Researcher: The target is Archease, with this sequence: MKNARTDIGVAVRGPAAPAPETPRRDVSPPDRPDLRTPMTTGPGHSPHGHRSVPHTGDLRVEAWAPTREECIAEAVRGMVASFADLPADASCVARECVVAAGDDGRLLVDVLEEVVYRMDAAGELPVDITVTPEPGDVRVQFTMADSSTATQTGAVPKAVALHGLRLAQDAHGWACRVTLDV

The starting minibinder is: PRELERALRRFLIRFRFDLRRLERRFRRYIRRGGRRGGEEEIRRHMRRRFFNNFLYKLRRFLERYQ

In silico complex, binder last:
């Protein structure tokens, strides 16, 4: 029944949208020309990306991609990259879960919080992630490594802060911003 | 030295808050994770991550005042 709650049929959380309280600082939707790296542009370049900006006590992650699901995946990659380097030959296991896809901001929070939960409860870090749409949900597939194999390069996130949260489509695709308590 | 003392106080106050938050997260996670048999593994993972993160933050704090 409660089979680790992490694999199948587990909606991480269904409740309230986090986005409603975003007044902290809603910088203009970044077309990210200064975040966009023309150096990664080119026909073969992925229009995906992320960056993180550490502050005392928190960390801001920004991500962008052509689809909502890819943008969420980039946000996860940005979060993990902000604090961990994983060896290329780390032994990995596949994990997956399903997250309810109601409100976009809530969806972003729920996926990021799932990663934090798995890091804390199972000692695993995603070396890779794929997010795919399903009717009413998204499916999240993780390639997980043991967190003990990672080198810590930044403060570890403890929670997703709800202020300033954004996941939205703009003229260039999807973009998000999220603050993490570290 | 007064600046360092104040900074150290803030660092330690933050550490105490983080420690109390760790206990609350642990309780939430064991309720979510289900089986009692897994409780010690969850505690071990959470303690290791907390300790490693504390050491990282301590190193960064000391670098600022060196």
């Amino acid at each position: 029944m409660k089979n680790a709650r992490t694999d199948i049929g587990v909606a991480v959380r269904g409740p309230a949208a986090p986005a409603p309280e975003t007044p902290r600082r809603d910088v203009s939707p970044p077309d990210r020309p200064d975040l966009r790296t023309p150096m990664t542009t080119g026909p073969g370049h992925s229009p995906h990306g992320h960056r993180s900006v550490p502050h005392t006590g928190d960390l801001r992650v920004e991500a962008w991609a052509p689809t909502r699901e890819e943008c969420i995946a980039e946000a996860v990659r940005g979060m993990v990259a902000s604090f961990a380097d994983l060896p290329a030959d780390a032994s990995c296991v596949a994990r997956e879960c399903v997250v309810a896809a109601g409100d976009d901001g809530r969806l972003l929070v729920d996926v990021l919080e799932e990663v934090v939960y798995r890091m804390d409860a199972a000692g695993e870090l995603p070396v890779d992630i794929t997010v795919t749409p399903e009717p009413g949900d998204v499916r999240v597939q993780f390639t997980m490594a043991d967190s003990s194999t990672a080198t810590q390069t930044g403060a570890v996130p403890k929670a997703v802060a709800l202020h300033g949260l954004r996941l939205a489509q703009d003229a260039h695709g999807w973009a998000c911003r999220v603050t993490l308590d570290v | 030295p007064r600046e360092l003392e104040r900074a150290l106080r803030r660092f330690l106050i933050r550490f105490r808050f983080d420690l109390r938050r760790l206990e609350r997260r642990f309780r939430r996670y064991i309720r979510r994770g289900g089986r009692r048999g897994g409780e010690e593994e969850i505690r071990r993972h959470m303690r290791r991550r907390f300790f490693n993160n504390f050491l990282y933050k301590l190193r960064r704090f000391l670098e600022r005042y060196q």

Modeller: All structures here, and all verdicts on whether binding rises, falls or holds, are computed rather than measured.

Researcher: The binder's N52, in helix 2, only grazes the target's Q152. If N52D were the only difference, would binding remain the same?

Modeller: Yes, predicted binding is about the same, so the start remains the running best. D52 still just brushes Q152, probably too lightly for its charge to matter.

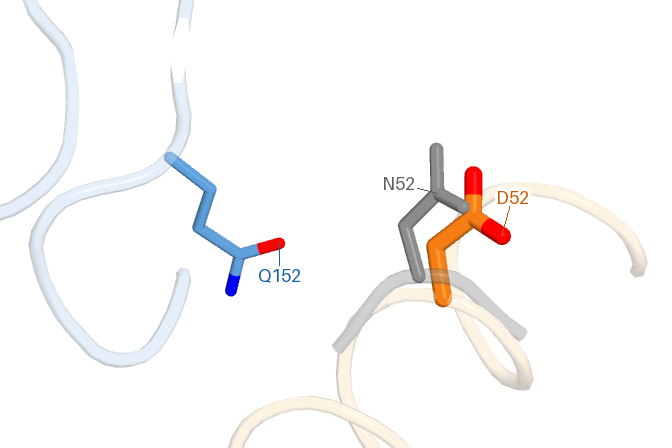
N52D beside target Q152, with the old side chain gray, the new one orange and target residues blue. Here and below, any dashes link polar atoms that lie close in one sampled model; the text goes by what most predictions agree on, which may be fewer bonds.

Researcher: M46, in binder helix 2, rests against target D120. True or false: M46Q would boost affinity.

Modeller: False; predicted affinity falls sharply, and the candidate cannot be placed reliably. Glutamine is similar in size but polar, suggesting that methionine's nonpolar packing matters.

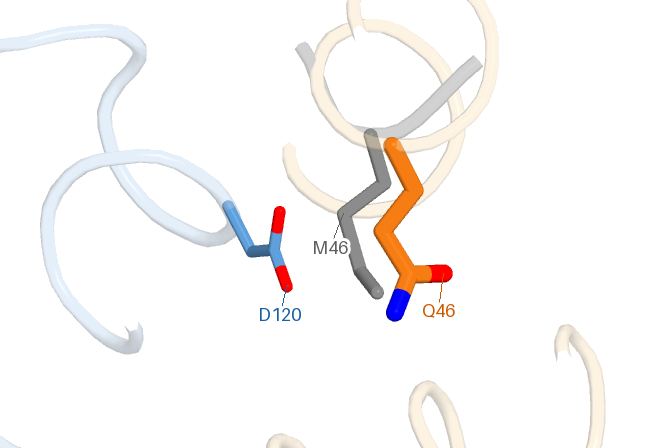
M46Q with target D120.

Researcher: Binder R48, in helix 2, skims target D146, S147 and S148. Is it true that R48Q would leave binding unaffected?

Modeller: Yes, essentially unaffected in the prediction. Q48 makes no lasting contact, so those glancing touches seem dispensable. The edit is not kept.

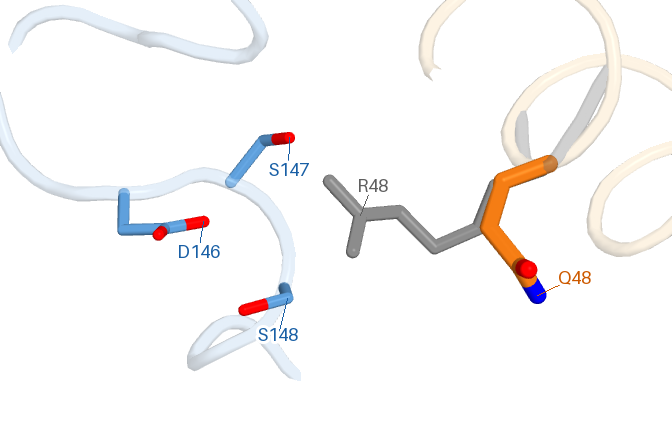
R48Q with target D146, S147 and S148.

Researcher: In binder helix 2, I42 touches target A121, while N53 hydrogen-bonds to target Q152 and the V156 backbone. How would binding shift with I42V+N53Q?

Modeller: It is predicted to weaken greatly. Yet V42 still touches A121, and Q53 keeps both bonds and adds contact with target A155. Binder Y56 loses its packing against target T153, but the contacts hardly explain so large a drop.

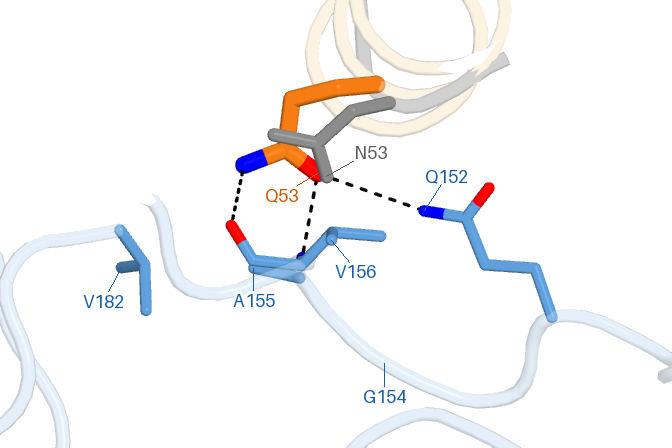
N53Q with target Q152, A155 and V156.

Researcher: In binder helix 1, R25 forms a salt bridge with target D120 and lies against target K158, while R31 has no stable contact. Classify the effect of R25H+R31D: increased, decreased or unchanged.

Modeller: Greatly decreased, by prediction, with no dependable binding mode. Histidine, shorter and mostly neutral, probably cannot maintain the bridge, though R31D may contribute.

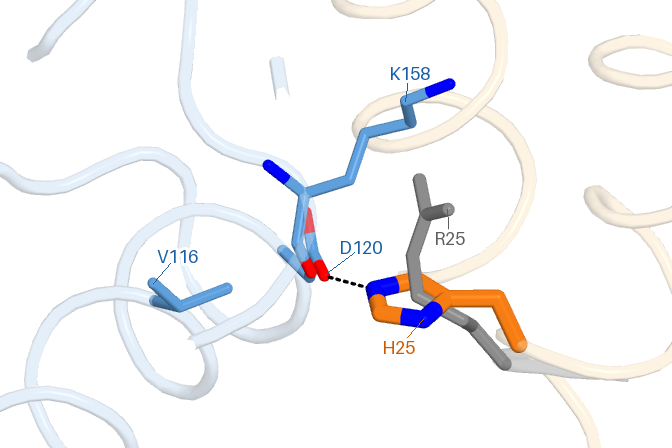
R25H with target V116, D120 and K158.

Researcher: Binder Y29, in helix 1, sits against target Y117 and D120 and hydrogen-bonds to the latter; R48 makes only its glancing contacts. How does Y29L+R48E look?

Modeller: Poor; modelled binding deteriorates. L29 touches target Y117, D120 and A121 but offers no hydrogen bond, and E48 has no steady partner. The missing hydroxyl or the added negative charge could be responsible.

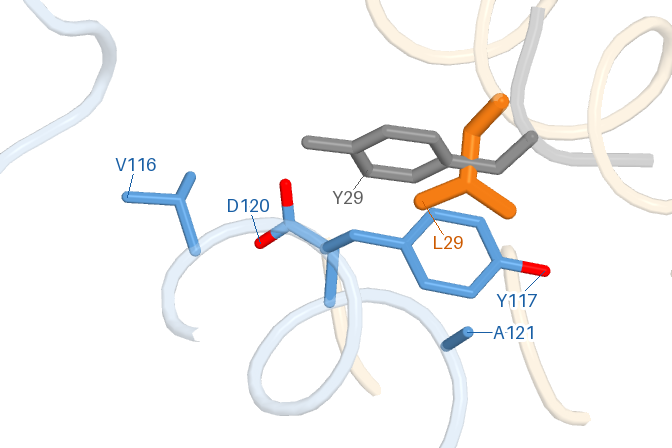
Y29L with target Y117, D120 and A121.

Researcher: Binder Y56, in helix 2, covers target Q152 through A155 and hydrogen-bonds to the T153 backbone. With R25F+Y56H, which also replaces the arginine bridging to target D120, would binding remain the same?

Modeller: No, it is expected to decrease steeply, and no trustworthy complex emerges. Phenylalanine cannot form a salt bridge and histidine covers less surface than tyrosine, so either could hurt.

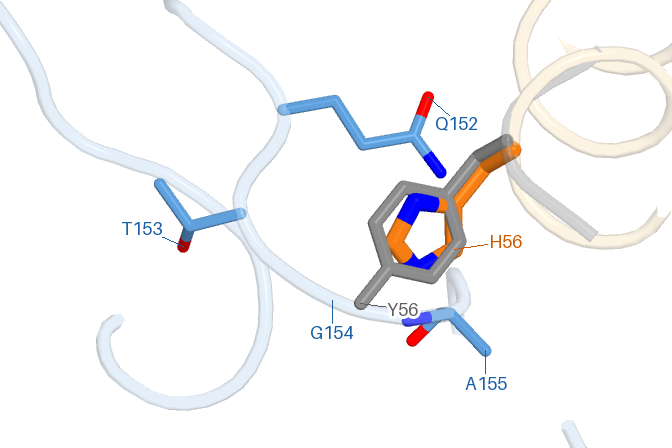
Y56H laid onto the earlier design's pose, with target Q152, T153, G154 and A155.

Researcher: True or false: R25S alone, replacing the binder's contact with target D120 and K158, would raise affinity.

Modeller: False; computed affinity plunges, leaving the binder's placement uncertain. This candidate isolates position 25 and suggests that arginine's reach and positive charge are needed at D120.

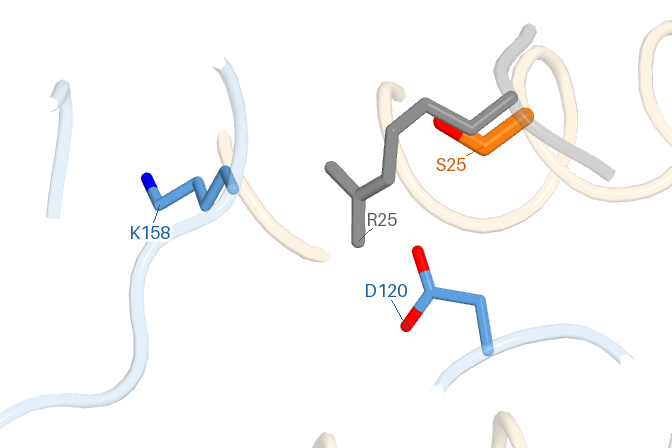
R25S with target D120 and K158.

Researcher: Binder R14, in helix 1, and K57, in helix 2, both sit near the positive target K158. K57 also hydrogen-bonds to the target's V182 backbone. How would binding shift with R14L+K57I?

Modeller: It would likely weaken severely, with no convincing arrangement predicted. Any relief from charge repulsion seems outweighed, perhaps by losing the bond to V182.

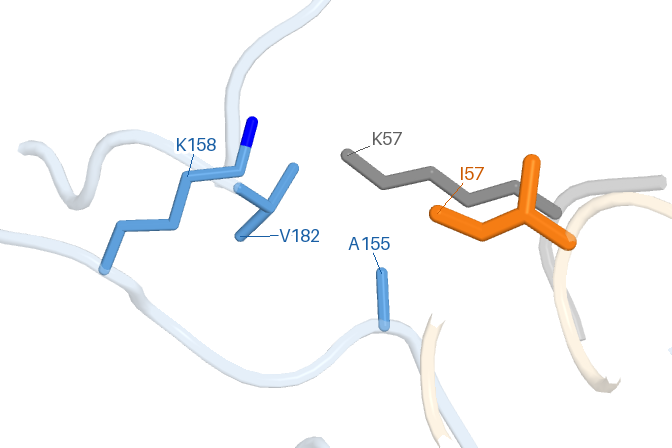
K57I with target A155, K158 and V182.

Researcher: Binder R32, in helix 1, pairs with target E114 and leans on Y117, while binder K57 bonds to target V182. How would you classify R32N+K57E?

Modeller: Predicted binding is much decreased, and the candidate has no reliable placement. Asparagine gives up the salt bridge and glutamate cannot donate lysine's hydrogen bond, so both helices may lose a hold.

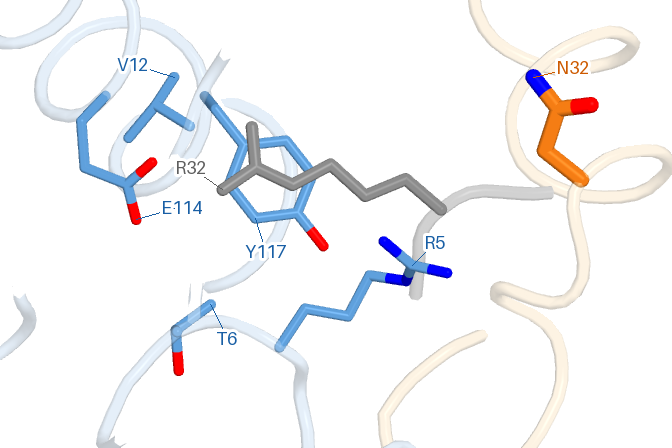
R32N laid onto the earlier design's pose, with target E114 and Y117.

Researcher: Binder R14 lies near target K158, and binder N53 bonds to target Q152 and V156. How does R14K+N53D look?

Modeller: Promising: modelled binding improves, making this the running best. D53 keeps both hydrogen bonds and gains a salt bridge with K158, while K14 bonds to the target's V182 backbone. Binder R49 loses its packing against target D120. Aspartate plausibly fits by adding a complementary charge in asparagine's shape, though neither edit is tested alone.

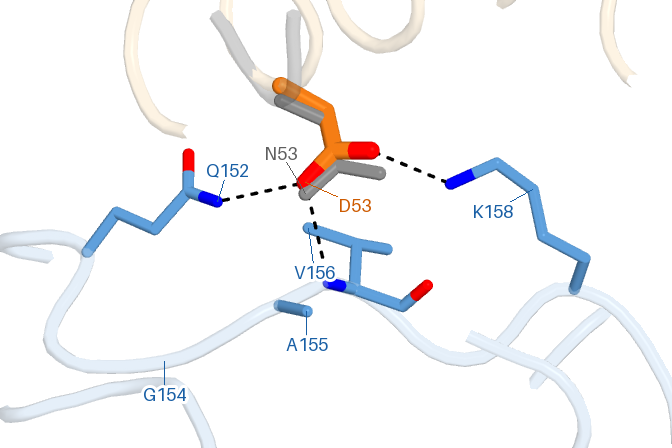
N53D with target Q152, V156 and K158.

Researcher: Binder R25 still bridges to target D120, and K57 now touches target A155 besides bonding to V182. If R25Y+K57Q were the only difference from the running best, would binding hold?

Modeller: No, it is predicted to fall a long way, with no clear docking geometry. Both positive charges go, and the loss at position 25 is probably damaging enough by itself.

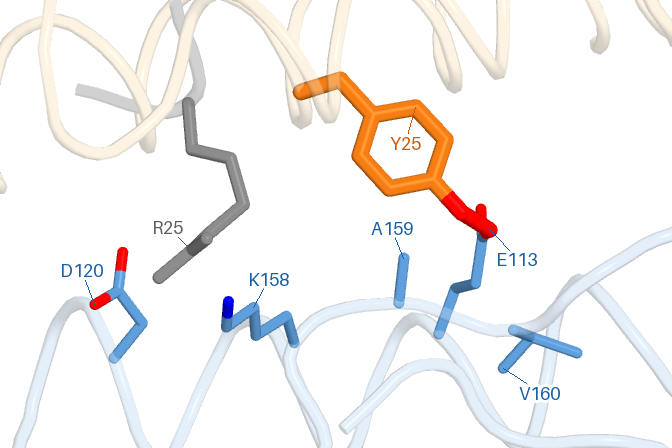
R25Y with target E113, D120 and K158.

Researcher: Binder G37, at the end of helix 1, has no consistent target contact. True or false: G37I would boost affinity.

Modeller: True, predicted affinity goes up, and G37I joins the running best. I37 settles against target A121, likely adding nonpolar contact that glycine cannot supply. The gain comes despite binder Y29 losing its hydrogen bond to target D120.

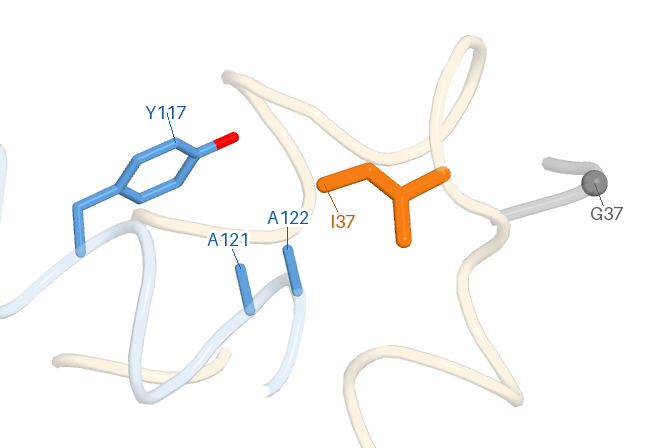
G37I with target Y117, A121 and A122, the old binder laid onto the new pose.

Researcher: In binder helix 2, R49 now lies against target V156, and Y56 covers target Q152 through G154. Is it true that R49Y+Y56N would leave binding unaffected?

Modeller: No, computed binding drops heavily, and the complex becomes uncertain. Asparagine probably cannot replace the ring's broad contact at 56, and tyrosine may fit poorly at 49.

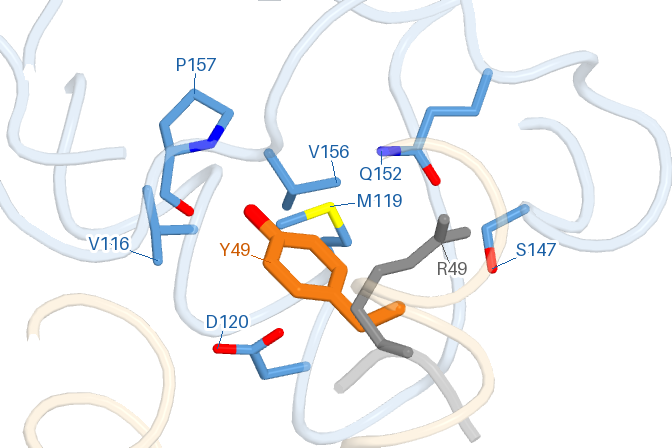
R49Y laid onto the earlier design's pose, with target M119, D120 and V156.

Researcher: Binder R25 and R32 form salt bridges with target D120 and E114, respectively. How would binding shift with R25L+R32K?

Modeller: It is expected to weaken drastically, with no credible fit. Leucine cannot pair with D120, which may explain the fall and leaves open whether lysine would serve at 32.

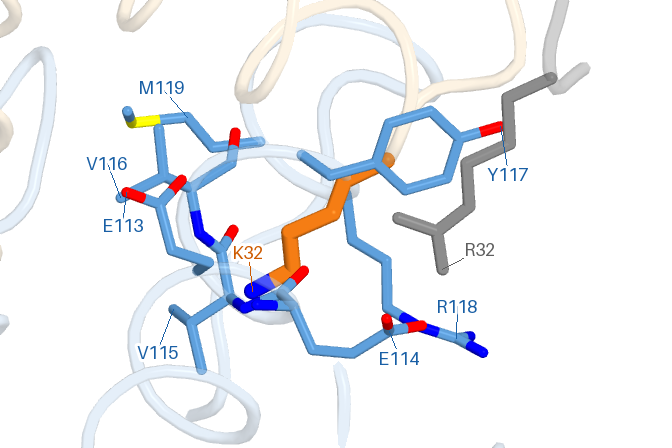
R32K laid onto the earlier design's pose, with target E114 and Y117.

Researcher: Binder R21, in helix 1, now contacts target K158 and D181, and binder R49 contacts target V156. Classify the effect of R21S+R49I.

Modeller: Increased, by prediction, and both edits enter the running best. I49 nestles against target M119 and V156, while S21 only brushes K158. Binder D18 takes over from D53 in bridging to K158, and binder Y29 regains its bond to target D120. Isoleucine plausibly suits that hydrophobic patch, and serine may ease positive crowding, but their shares cannot be separated.

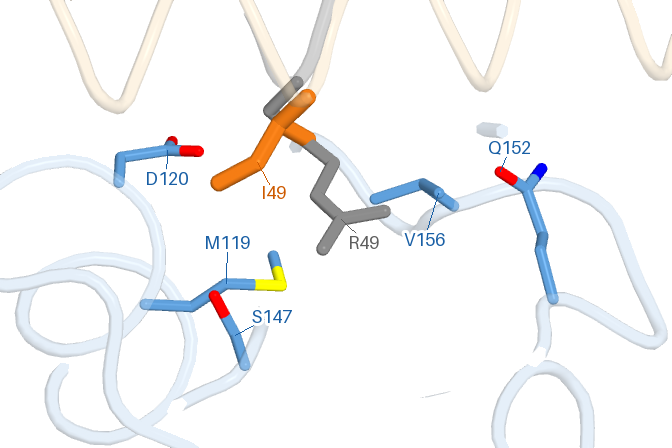
R49I with target M119, D120 and V156.

Researcher: How does R25Y+R32P look, replacing the binder arginines paired with target D120 and E114?

Modeller: Very poor; modelled binding deteriorates sharply, with no well-defined complex. Neither replacement can form a salt bridge, and proline may also distort helix 1.

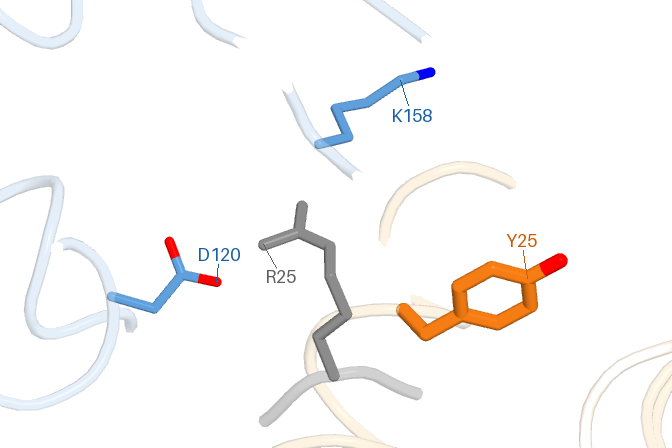
R25Y with target D120 and K158.

Researcher: Binder I42 touches target A121, and I49 touches target M119 and V156. With I42T+I49N, would binding remain the same?

Modeller: No, it is predicted to decrease. T42 still meets A121, N49 hydrogen-bonds to the M119 backbone, and binder D53 regains its bridge to target K158. These polar gains apparently fail to repay the lost hydrophobic packing, though either edit could be at fault.

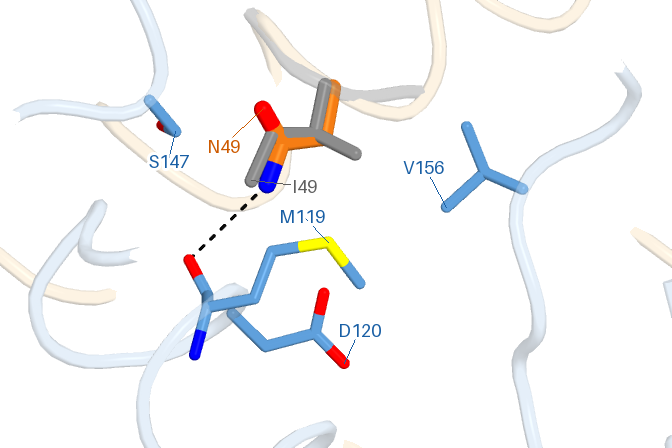
I49N with target M119, D120 and V156.

Researcher: Which design is best overall?

Modeller: The one carrying R14K+R21S+G37I+R49I+N53D, predicted to bind far better than the start through a confidently modelled interface: PRELERALRRFLIKFRFDLRSLERRFRRYIRRGGRRIGEEEIRRHMRRIFFNDFLYKLRRFLERYQ

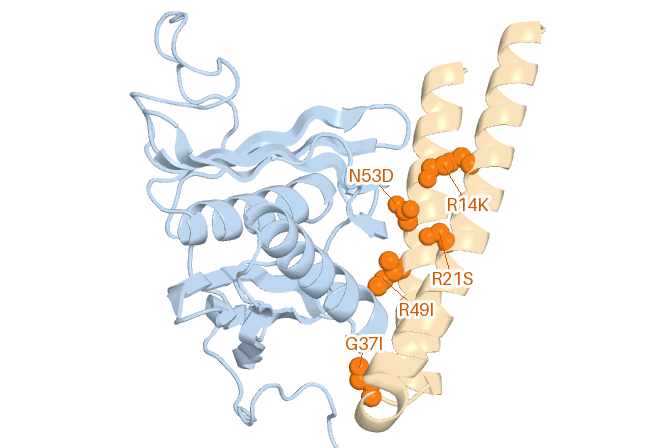
The whole final complex, with the target pale blue, the binder pale orange and side chains that differ from the start as orange spheres.

Researcher: What does this target want from a binder?

Modeller: The predictions favor arginine at binder position 25 and methionine at 46, both meeting target D120, and isoleucine at 37 against target A121. Single edits support all three.

The remaining evidence comes from paired edits and is less certain. On binder helix 1, it favors Y29 against target Y117 and D120, and R32 paired with target E114. On helix 2, it favors hydrophobic I42 at target A121 and I49 at target M119 and V156, aromatic Y56 over target Q152 through A155, and K57 donating a hydrogen bond to target V182. Around target K158, the favored binder is less positive, with acidic D18 and D53 and a small S21, though it keeps a positive residue at 14.

Binder positions 48 and 52 tolerate glutamine and aspartate, respectively, without predicted gain. The predictions argue against replacing R25, shrinking the tyrosines, stripping positive charges indiscriminately, or putting polar side chains at the hydrophobic contacts, even when that adds a hydrogen bond.